The target, a PaREP1 domain containing protein: MSLDEKKLYVQGYGVLVAIRQLARLLSTPAKVGFYISVPDVLEIAESLGVPAMPRNDRQWFFEEVMKAALDMEKLDAFLEELTKLIDERAREVATYVNRYPRAGEYLRWSLERVEELKKRIRETARIYQGFLRLKKEYSQPR

The starting design, a 70-residue minibinder: MVTAEQVEEAVEDFYEPRYADPETAAERRAIEEQLRKALIVLLELAERTDDPDLQSALKKAIRSWVLRRN

In silico complex, binder last:
């Protein structure tokens, strides 16, 4: 295996690690400030033509869908749709926070946690883009 | 008058198993609308009440909606 092939392999493994870490976070509602369901992610996968088999293990399912999207070179499209879902949910919660001055404070923590989730999604996207750049460089004739 | 115990019993519906796995897109949308209506009722009650036991139960119920939304 050439040094260039080793670099590509290492960067590809880094994408898989990032996917696993993101799947764990997505399956932990207390950390991200709202619940992301299996049907939520299944709908994204279906809209992109990514094969998905729903299961009760949400963390496992989220990781498998993102790996399938990666294999189809649709991981960045998947992460964009995931961000849209998260933004839609945050806007809904923000509406309640603004409409109900006292009761809405019970939901403000959710808006604060969403920003950390979005940061993690952007980081996963950057790692994937780094992998794509290496893949193009090493597959192109000089 | 709505009591804390009544709120706690009504919240059990948020965890109804068929709400977690709807059979059709239309069924899923109907469940989401039902849960959204329930959240608005809880928020309106929590906005107006000064009863601390009811406030505590409503806080838990409102947070449960966010953590278990289908």

The site combines a largely aromatic, hydrophobic surface (target Phe34, Tyr35, Tyr96, Tyr100, Ala103, Tyr106, Leu107 and Trp109) with the target's charged Asp40, Glu43, Arg89, Glu92 and Arg102. The binder meets it mainly through its second and third helices.

Every structure and effect on binding described here is computed, not measured. Each trial makes replacements in the incumbent, the best binder so far, and is compared with it.

## Trial 1: positions 20 and 44

The sequence containing Ala20→Leu and Glu44→Leu is predicted to bind more loosely. Loop position 20 has no lasting target contact either way, and Leu44, in helix 2, rests against target Tyr100 as the glutamate does. The contacts do not explain the loss, and the starting design remains the incumbent.

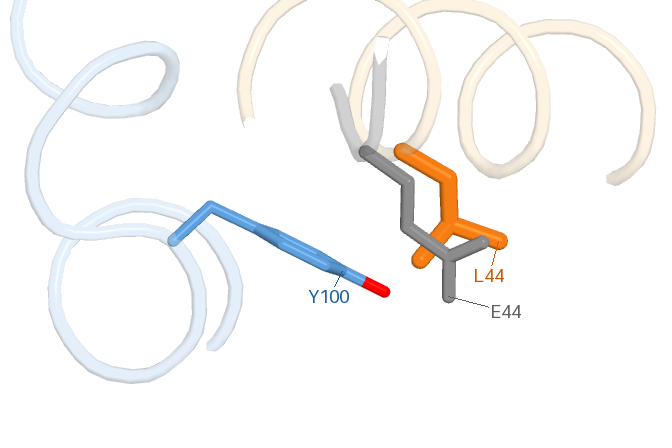
Glu44→Leu beside target Tyr100, with the old side chain gray, the new one orange and the target's residues blue. Dashes in these pictures mark polar contacts in a single prediction; the text counts only contacts that most of the models share.

## Trial 2: positions 28, 43 and 69

In this binder, Arg28→Pro, Leu43→Met and Arg69→Met greatly reduce predicted binding and are dropped. Pro28 forfeits salt bridges to target Asp40 and Glu43, Met69 loses the bridge to target Glu92, and Met43 trades target Tyr96 for Leu107. Lost charge pairing and a proline within helix 2 may both contribute.

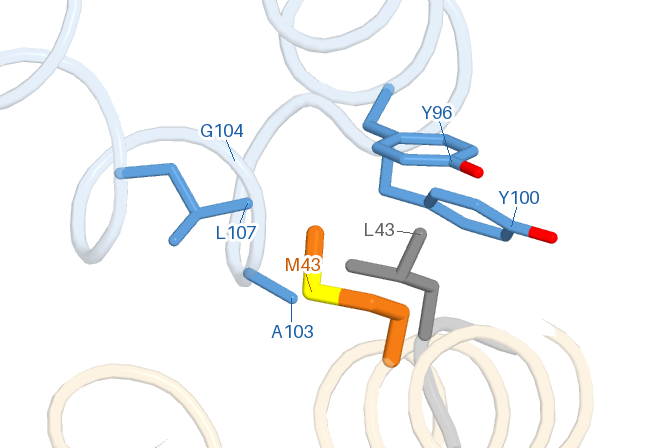
Leu43→Met among target Tyr96, Tyr100, Ala103 and Leu107.

## Trial 3: positions 46 and 50

A note on Ala46→Gln and Asp50→Asn: they weaken predicted affinity and are not kept. Gln46 gains hydrogen bonds to target Arg102 and Tyr106, but neutral Asn50 reduces a salt bridge with that arginine to a hydrogen bond. Binder Glu47 also loses part of its hydrogen bonding, so the new contacts may displace better ones.

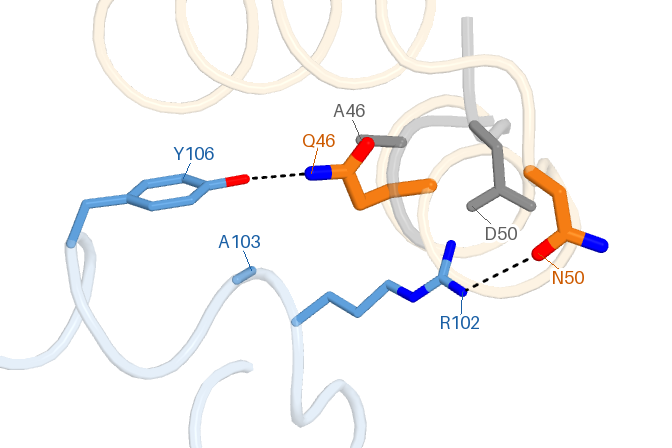
Ala46→Gln and Asp50→Asn near target Arg102, Ala103 and Tyr106.

## Trial 4: positions 30, 63 and 66

Following Ala30→Glu, Arg63→Glu and Val66→Pro, computed affinity decreases, so the incumbent stands. Position 30 stays off the interface. In helix 3, position 63 moves from target Trp109 to Tyr106, while Pro66 here lacks valine's packing against target Phe34 and Leu107 and its backbone hydrogen bond to target Tyr35. This end of the helix appears less well seated.

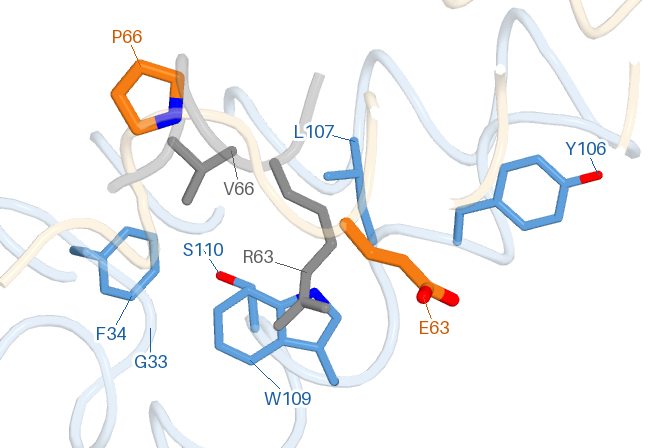
Val66→Pro and Arg63→Glu near target Phe34, Tyr106, Leu107 and Trp109.

## Trial 5: positions 46 and 67

Consider Ala46→Val and Leu67→Lys. They badly hurt predicted binding and are discarded, with no reliable placement of the binder. In the incumbent, Leu67 lies against target Pro29 and Trp109, nonpolar neighbors that probably suit a charge poorly. Valine may also crowd the spot where Ala46 skims target Ala103 and Tyr106.

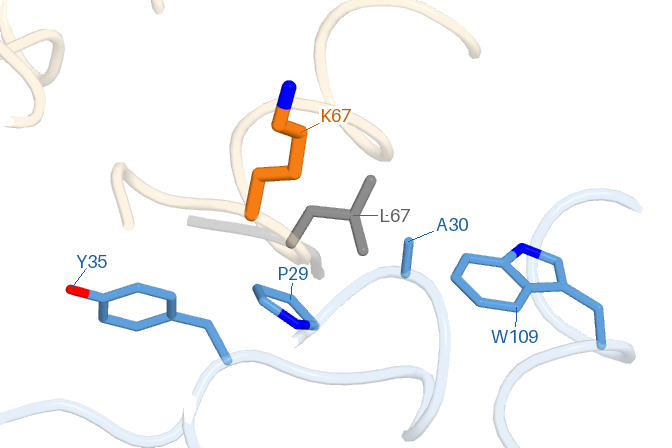
Leu67→Lys with target Pro29, Ala30, Tyr35 and Trp109.

## Trial 6: positions 20, 43 and 62

With Ala20→Glu, Leu43→Tyr and Ile62→Leu, the modelled complex seems far more loosely bound and its geometry is uncertain. The incumbent keeps Leu43 among target Tyr96, Tyr100 and Ala103, and Ile62 against target Tyr106 and Leu107. Tyrosine may be too bulky at 43, though its effect is not isolated.

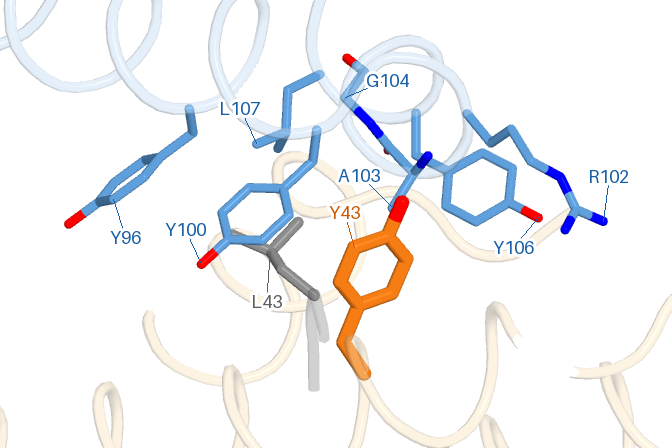
Leu43→Tyr, laid onto the incumbent's pose, among target Tyr96, Tyr100 and Ala103.

## Trial 7: positions 36, 39 and 43

The sequence containing Arg36→His, Leu39→Trp and Leu43→Val is predicted to bind about as tightly as the incumbent, which stays. His36 exchanges a salt bridge with target Glu92 for a hydrogen bond to target Tyr96. The smaller Val43 lets go of that tyrosine, while Trp39 holds it and also reaches target Leu107. The gains may offset the losses, which include binder Arg28's salt bridges.

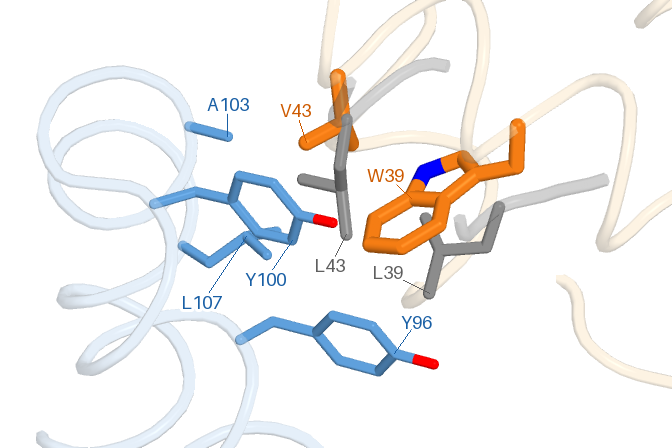
Leu43→Val and Leu39→Trp with target Tyr96, Tyr100, Ala103 and Leu107.

## Trial 8: positions 59, 66 and 70

In this binder, Lys59→Arg, Val66→Pro and Asn70→Phe boost predicted binding, making a new incumbent. Arg59 still lies against target Tyr106, and position 70 still only grazes target Ser37.

Pro66 now retains valine's contacts with target Phe34, Tyr35 and Leu107 and adds Trp109 and Ser110. Its compact ring plausibly fills this hollow better, while its carbonyl can still accept a backbone hydrogen bond. The same proline does not settle there in trial 4, so its fit seems to depend on the surrounding sequence.

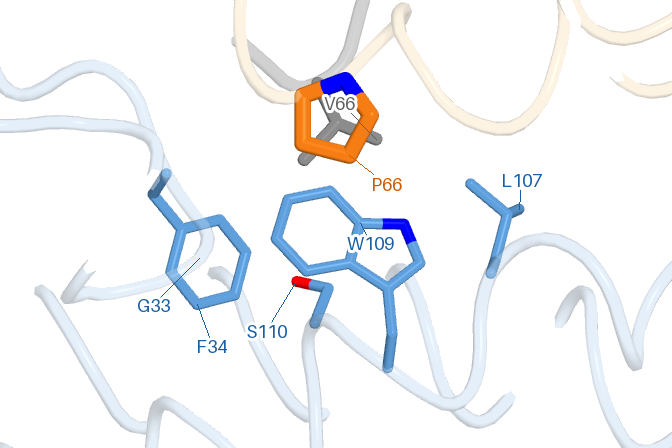
Val66→Pro among target Phe34, Leu107, Trp109 and Ser110.

## Trial 9: positions 22, 36 and 63

A note on Pro22→Tyr, Arg36→Val and Arg63→Val: they sharply weaken predicted affinity and are dropped. The binder shifts, and Tyr22 finds no stable partner. Val36 loses the salt bridge to target Glu92, while Val63 keeps its packing but loses a backbone hydrogen bond to target Trp109. Valine's low preference for helices may add to the cost.

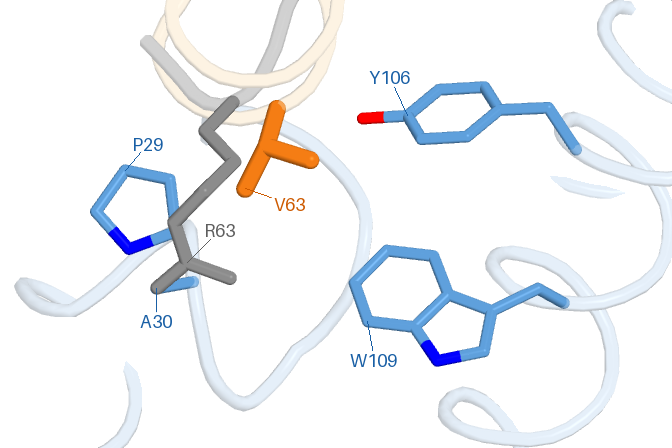
Arg63→Val near target Tyr106 and Trp109, with the incumbent laid onto the new pose.

## Trial 10: positions 21 and 65

Following Asp21→Lys and Trp65→Tyr, computed affinity increases, and both join the incumbent. Lys21 gives up a hydrogen bond to target Tyr35. In helix 3, Trp65 only brushes target Glu92, whereas Tyr65 packs against it and forms a hydrogen bond. A phenolic hydroxyl is a good donor to a carboxylate, making this the likelier source of the gain.

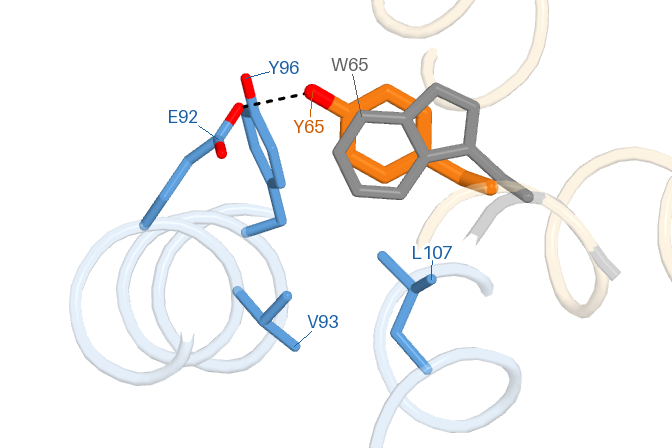
Trp65→Tyr near target Glu92, Tyr96 and Leu107.

## Trial 11: positions 55, 66 and 70

Consider Gln55→Ile, Pro66→Val and Phe70→Thr. They badly hurt predicted binding and are not kept. Ile55 cannot make glutamine's hydrogen bond to target Tyr106, Val66 holds only target Leu107, and position 70 remains marginal. The binder also shifts and its Tyr65 loses the hydrogen bond to target Glu92, suggesting a looser grip along helix 3.

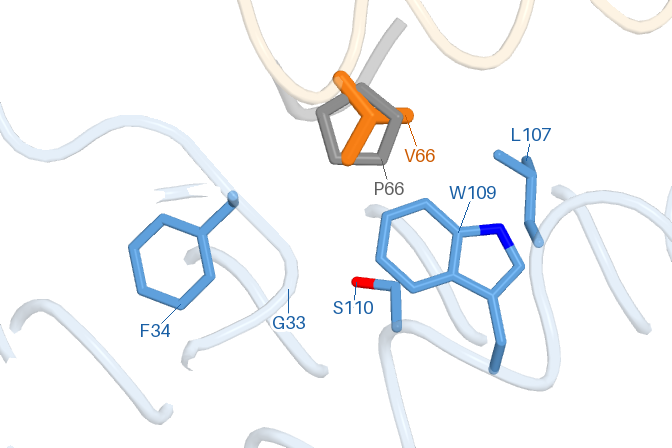
Pro66→Val among target Phe34, Leu107, Trp109 and Ser110.

## Trial 12: positions 47 and 59

With Glu47→Gln and Arg59→Trp, the modelled complex seems far more loosely bound, so the incumbent stands. Glu47, in helix 2, accepts hydrogen bonds from the backbone of target Arg102 and Ala103, and Gln47 loses the latter. A carboxylate probably suits these neighboring NH groups better than an amide does. Trp59 still meets target Tyr106, but may share responsibility.

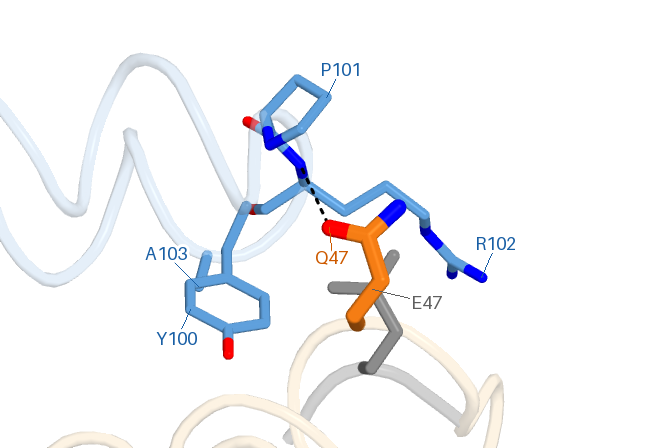
Glu47→Gln near target Tyr100, Arg102 and Ala103, with the incumbent laid onto the new pose.

## Trial 13: positions 44 and 66

The sequence containing Glu44→Asp and Pro66→Leu is predicted to bind much more loosely and is discarded. The shorter Asp44 scarcely reaches target Tyr100, and Leu66 loses target Trp109 and Ser110. Binder Gln55 and Arg63 also release target Tyr106, so leucine may alter how helix 3 sits.

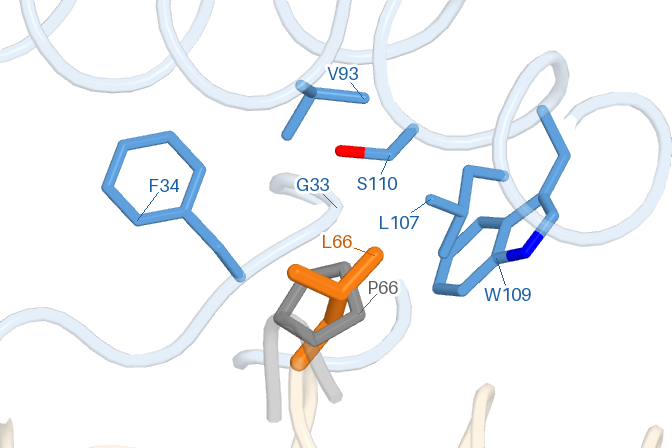
Pro66→Leu among target Phe34, Leu107, Trp109 and Ser110.

## Trial 14: positions 36, 47 and 69

In this binder, Arg36→Trp, Glu47→Arg and Arg69→Lys greatly reduce predicted binding and are dropped. No dependable arrangement emerges. In the incumbent, Arg36 makes only glancing contact and Arg69 leans on target Tyr35. The chief suspect is Arg47, which would put a positive hydrogen-bond donor where the backbone of target Arg102 and Ala103 calls for an acceptor.

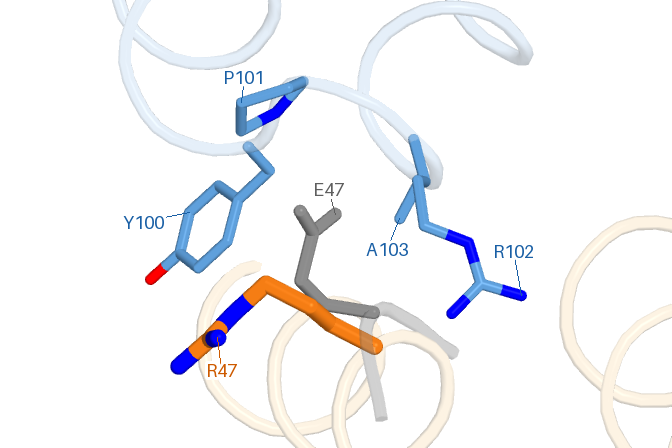
Glu47→Arg, laid onto the incumbent's pose, near target Tyr100, Arg102 and Ala103.

## Trial 15: positions 47, 65 and 68

A note on Glu47→Asp, Tyr65→Val and Arg68→His: they weaken predicted affinity and are not kept. Asp47 preserves the hydrogen bonds but no longer packs against target Arg102, and Val65 loses target Glu92. Position 68 stays peripheral. Shorter reach at 47, 65 or both is a plausible cause.

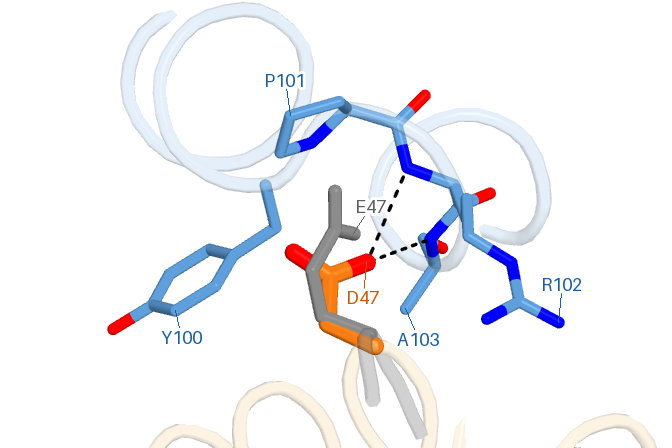
Glu47→Asp near target Tyr100, Arg102 and Ala103.

## Trial 16: positions 39 and 68

Following Leu39→Asp and Arg68→Val, computed affinity decreases steeply, and the binder cannot be placed with confidence. The incumbent keeps Arg68, which only skims target Tyr35, and Leu39, which rests on target Tyr96. Burying a carboxylate against that ring is probably the greater penalty.

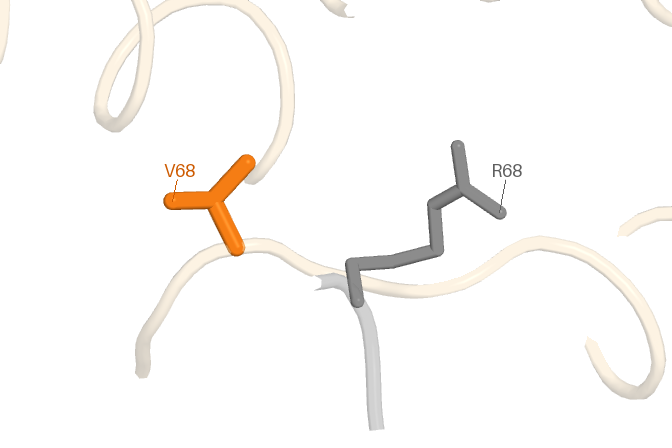
Arg68→Val, laid onto the incumbent's pose, with no target residue close enough to draw.

## Trial 17: positions 28, 47 and 66

Consider Arg28→Gln, Glu47→Ile and Pro66→Val. They badly hurt predicted binding and are discarded. The complex is too uncertain to show new contacts, but isoleucine's side chain cannot hydrogen-bond to the target backbone as Glu47 does. Disturbing Pro66 in its hollow and Arg28 against target Pro39 may compound the loss.

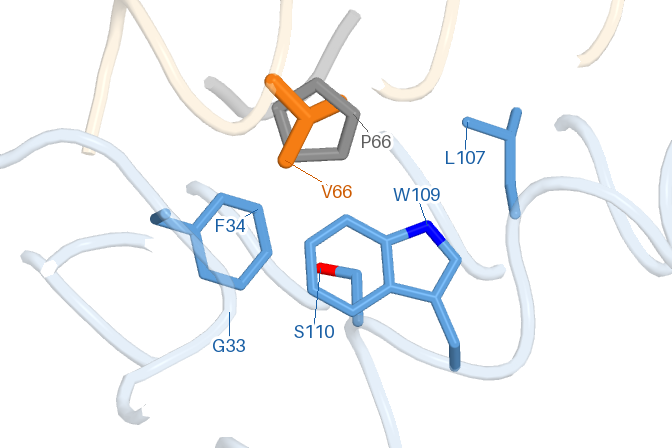
Pro66→Val, laid onto the incumbent's pose, among target Phe34, Leu107, Trp109 and Ser110.

## Trial 18: positions 63 and 68

With Arg63→Glu and Arg68→Tyr, the modelled complex seems more tightly bound, and this design becomes the incumbent. Glu63 keeps its contact with target Tyr106 and its backbone hydrogen bond to target Trp109, though it stops packing against the latter. Tyr68, like the arginine, only grazes target Tyr35.

The gain may be indirect: binder Arg69 now forms a salt bridge with target Glu92 and lies against target Arg89, despite their like charges.

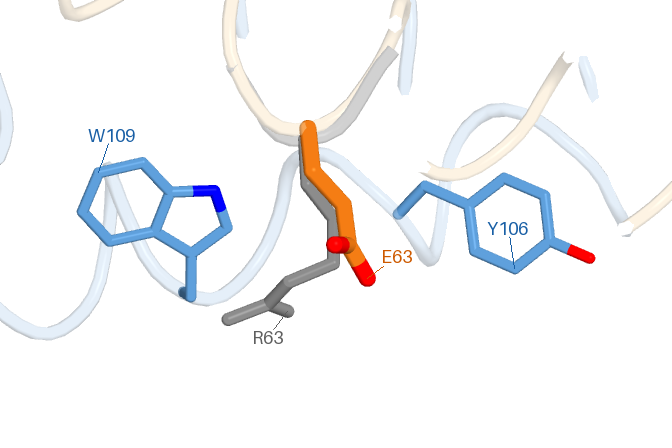
Arg63→Glu beside target Tyr106 and Trp109.

## Trial 19: positions 31 and 65

The sequence containing Ile31→Thr and Tyr65→Phe is predicted to bind more loosely and is dropped. Phe65 lacks only the hydroxyl, yet loses both the hydrogen bond and the packing with target Glu92. This supports a role for that hydroxyl, although Thr31, off the interface, could affect the binder's own fold.

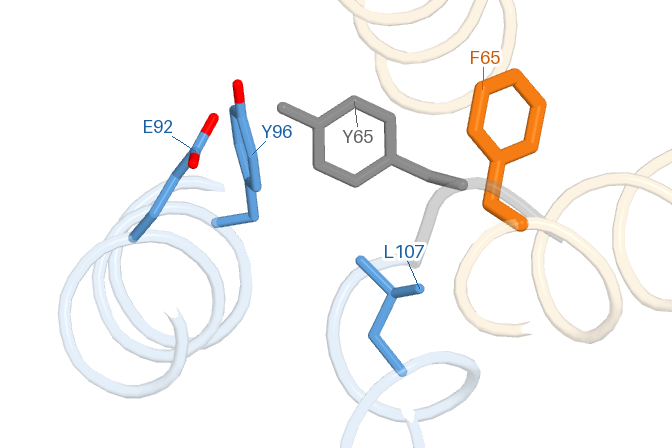
Tyr65→Phe near target Glu92, Tyr96 and Leu107.

## The resulting design

The best design comes from trial 18, and its predicted binding is far better than the start's, with a confidently modelled interface. It carries Asp21→Lys, Lys59→Arg, Arg63→Glu, Trp65→Tyr, Val66→Pro, Arg68→Tyr and Asn70→Phe.

Its sequence: MVTAEQVEEAVEDFYEPRYAKPETAAERRAIEEQLRKALIVLLELAERTDDPDLQSALRKAIESYPLYRF

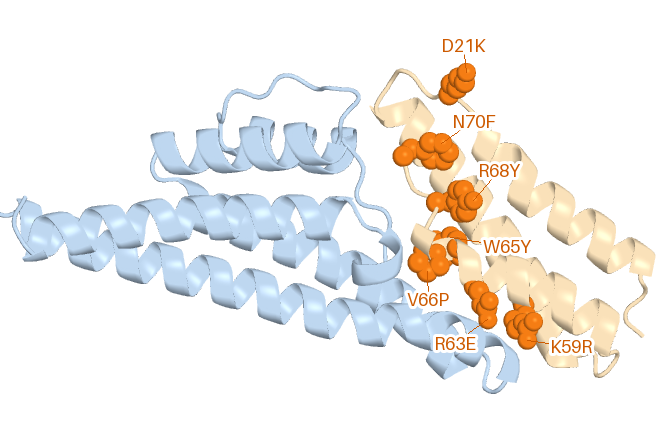
The whole final complex, with the target pale blue, the binder pale orange and side chains that differ from the start as orange spheres.

## What this target wants

Because replacements come in groups, each preference is an inference. On binder helix 2, the predictions favor hydrophobic side chains at 39 and 43 against target Tyr96, Tyr100 and Ala103: leucines serve, and Trp39 with Val43 is tolerated. They also favor Glu44 against target Tyr100, Glu47 at the backbone of target Arg102 and Ala103, and salt bridges from Arg28 to target Glu43 and from loop residue Asp50 to target Arg102.

On binder helix 3, they favor Gln55, Arg59, Ile62 and Glu63 around target Tyr106, a tyrosine hydroxyl at 65 for target Glu92, a well-seated Pro66 among target Phe34, Leu107, Trp109 and Ser110, and nonpolar Leu67 against target Pro29 and Trp109. Just beyond the helix, binder Arg69 supplies a positive partner for target Glu92.

The predictions disfavor designs that put a charge at 39 or 67, tyrosine at 43, or a neutral or positive residue at 47, as well as those that remove the hydroxyl at 65 or exchange a seated Pro66 for valine or leucine.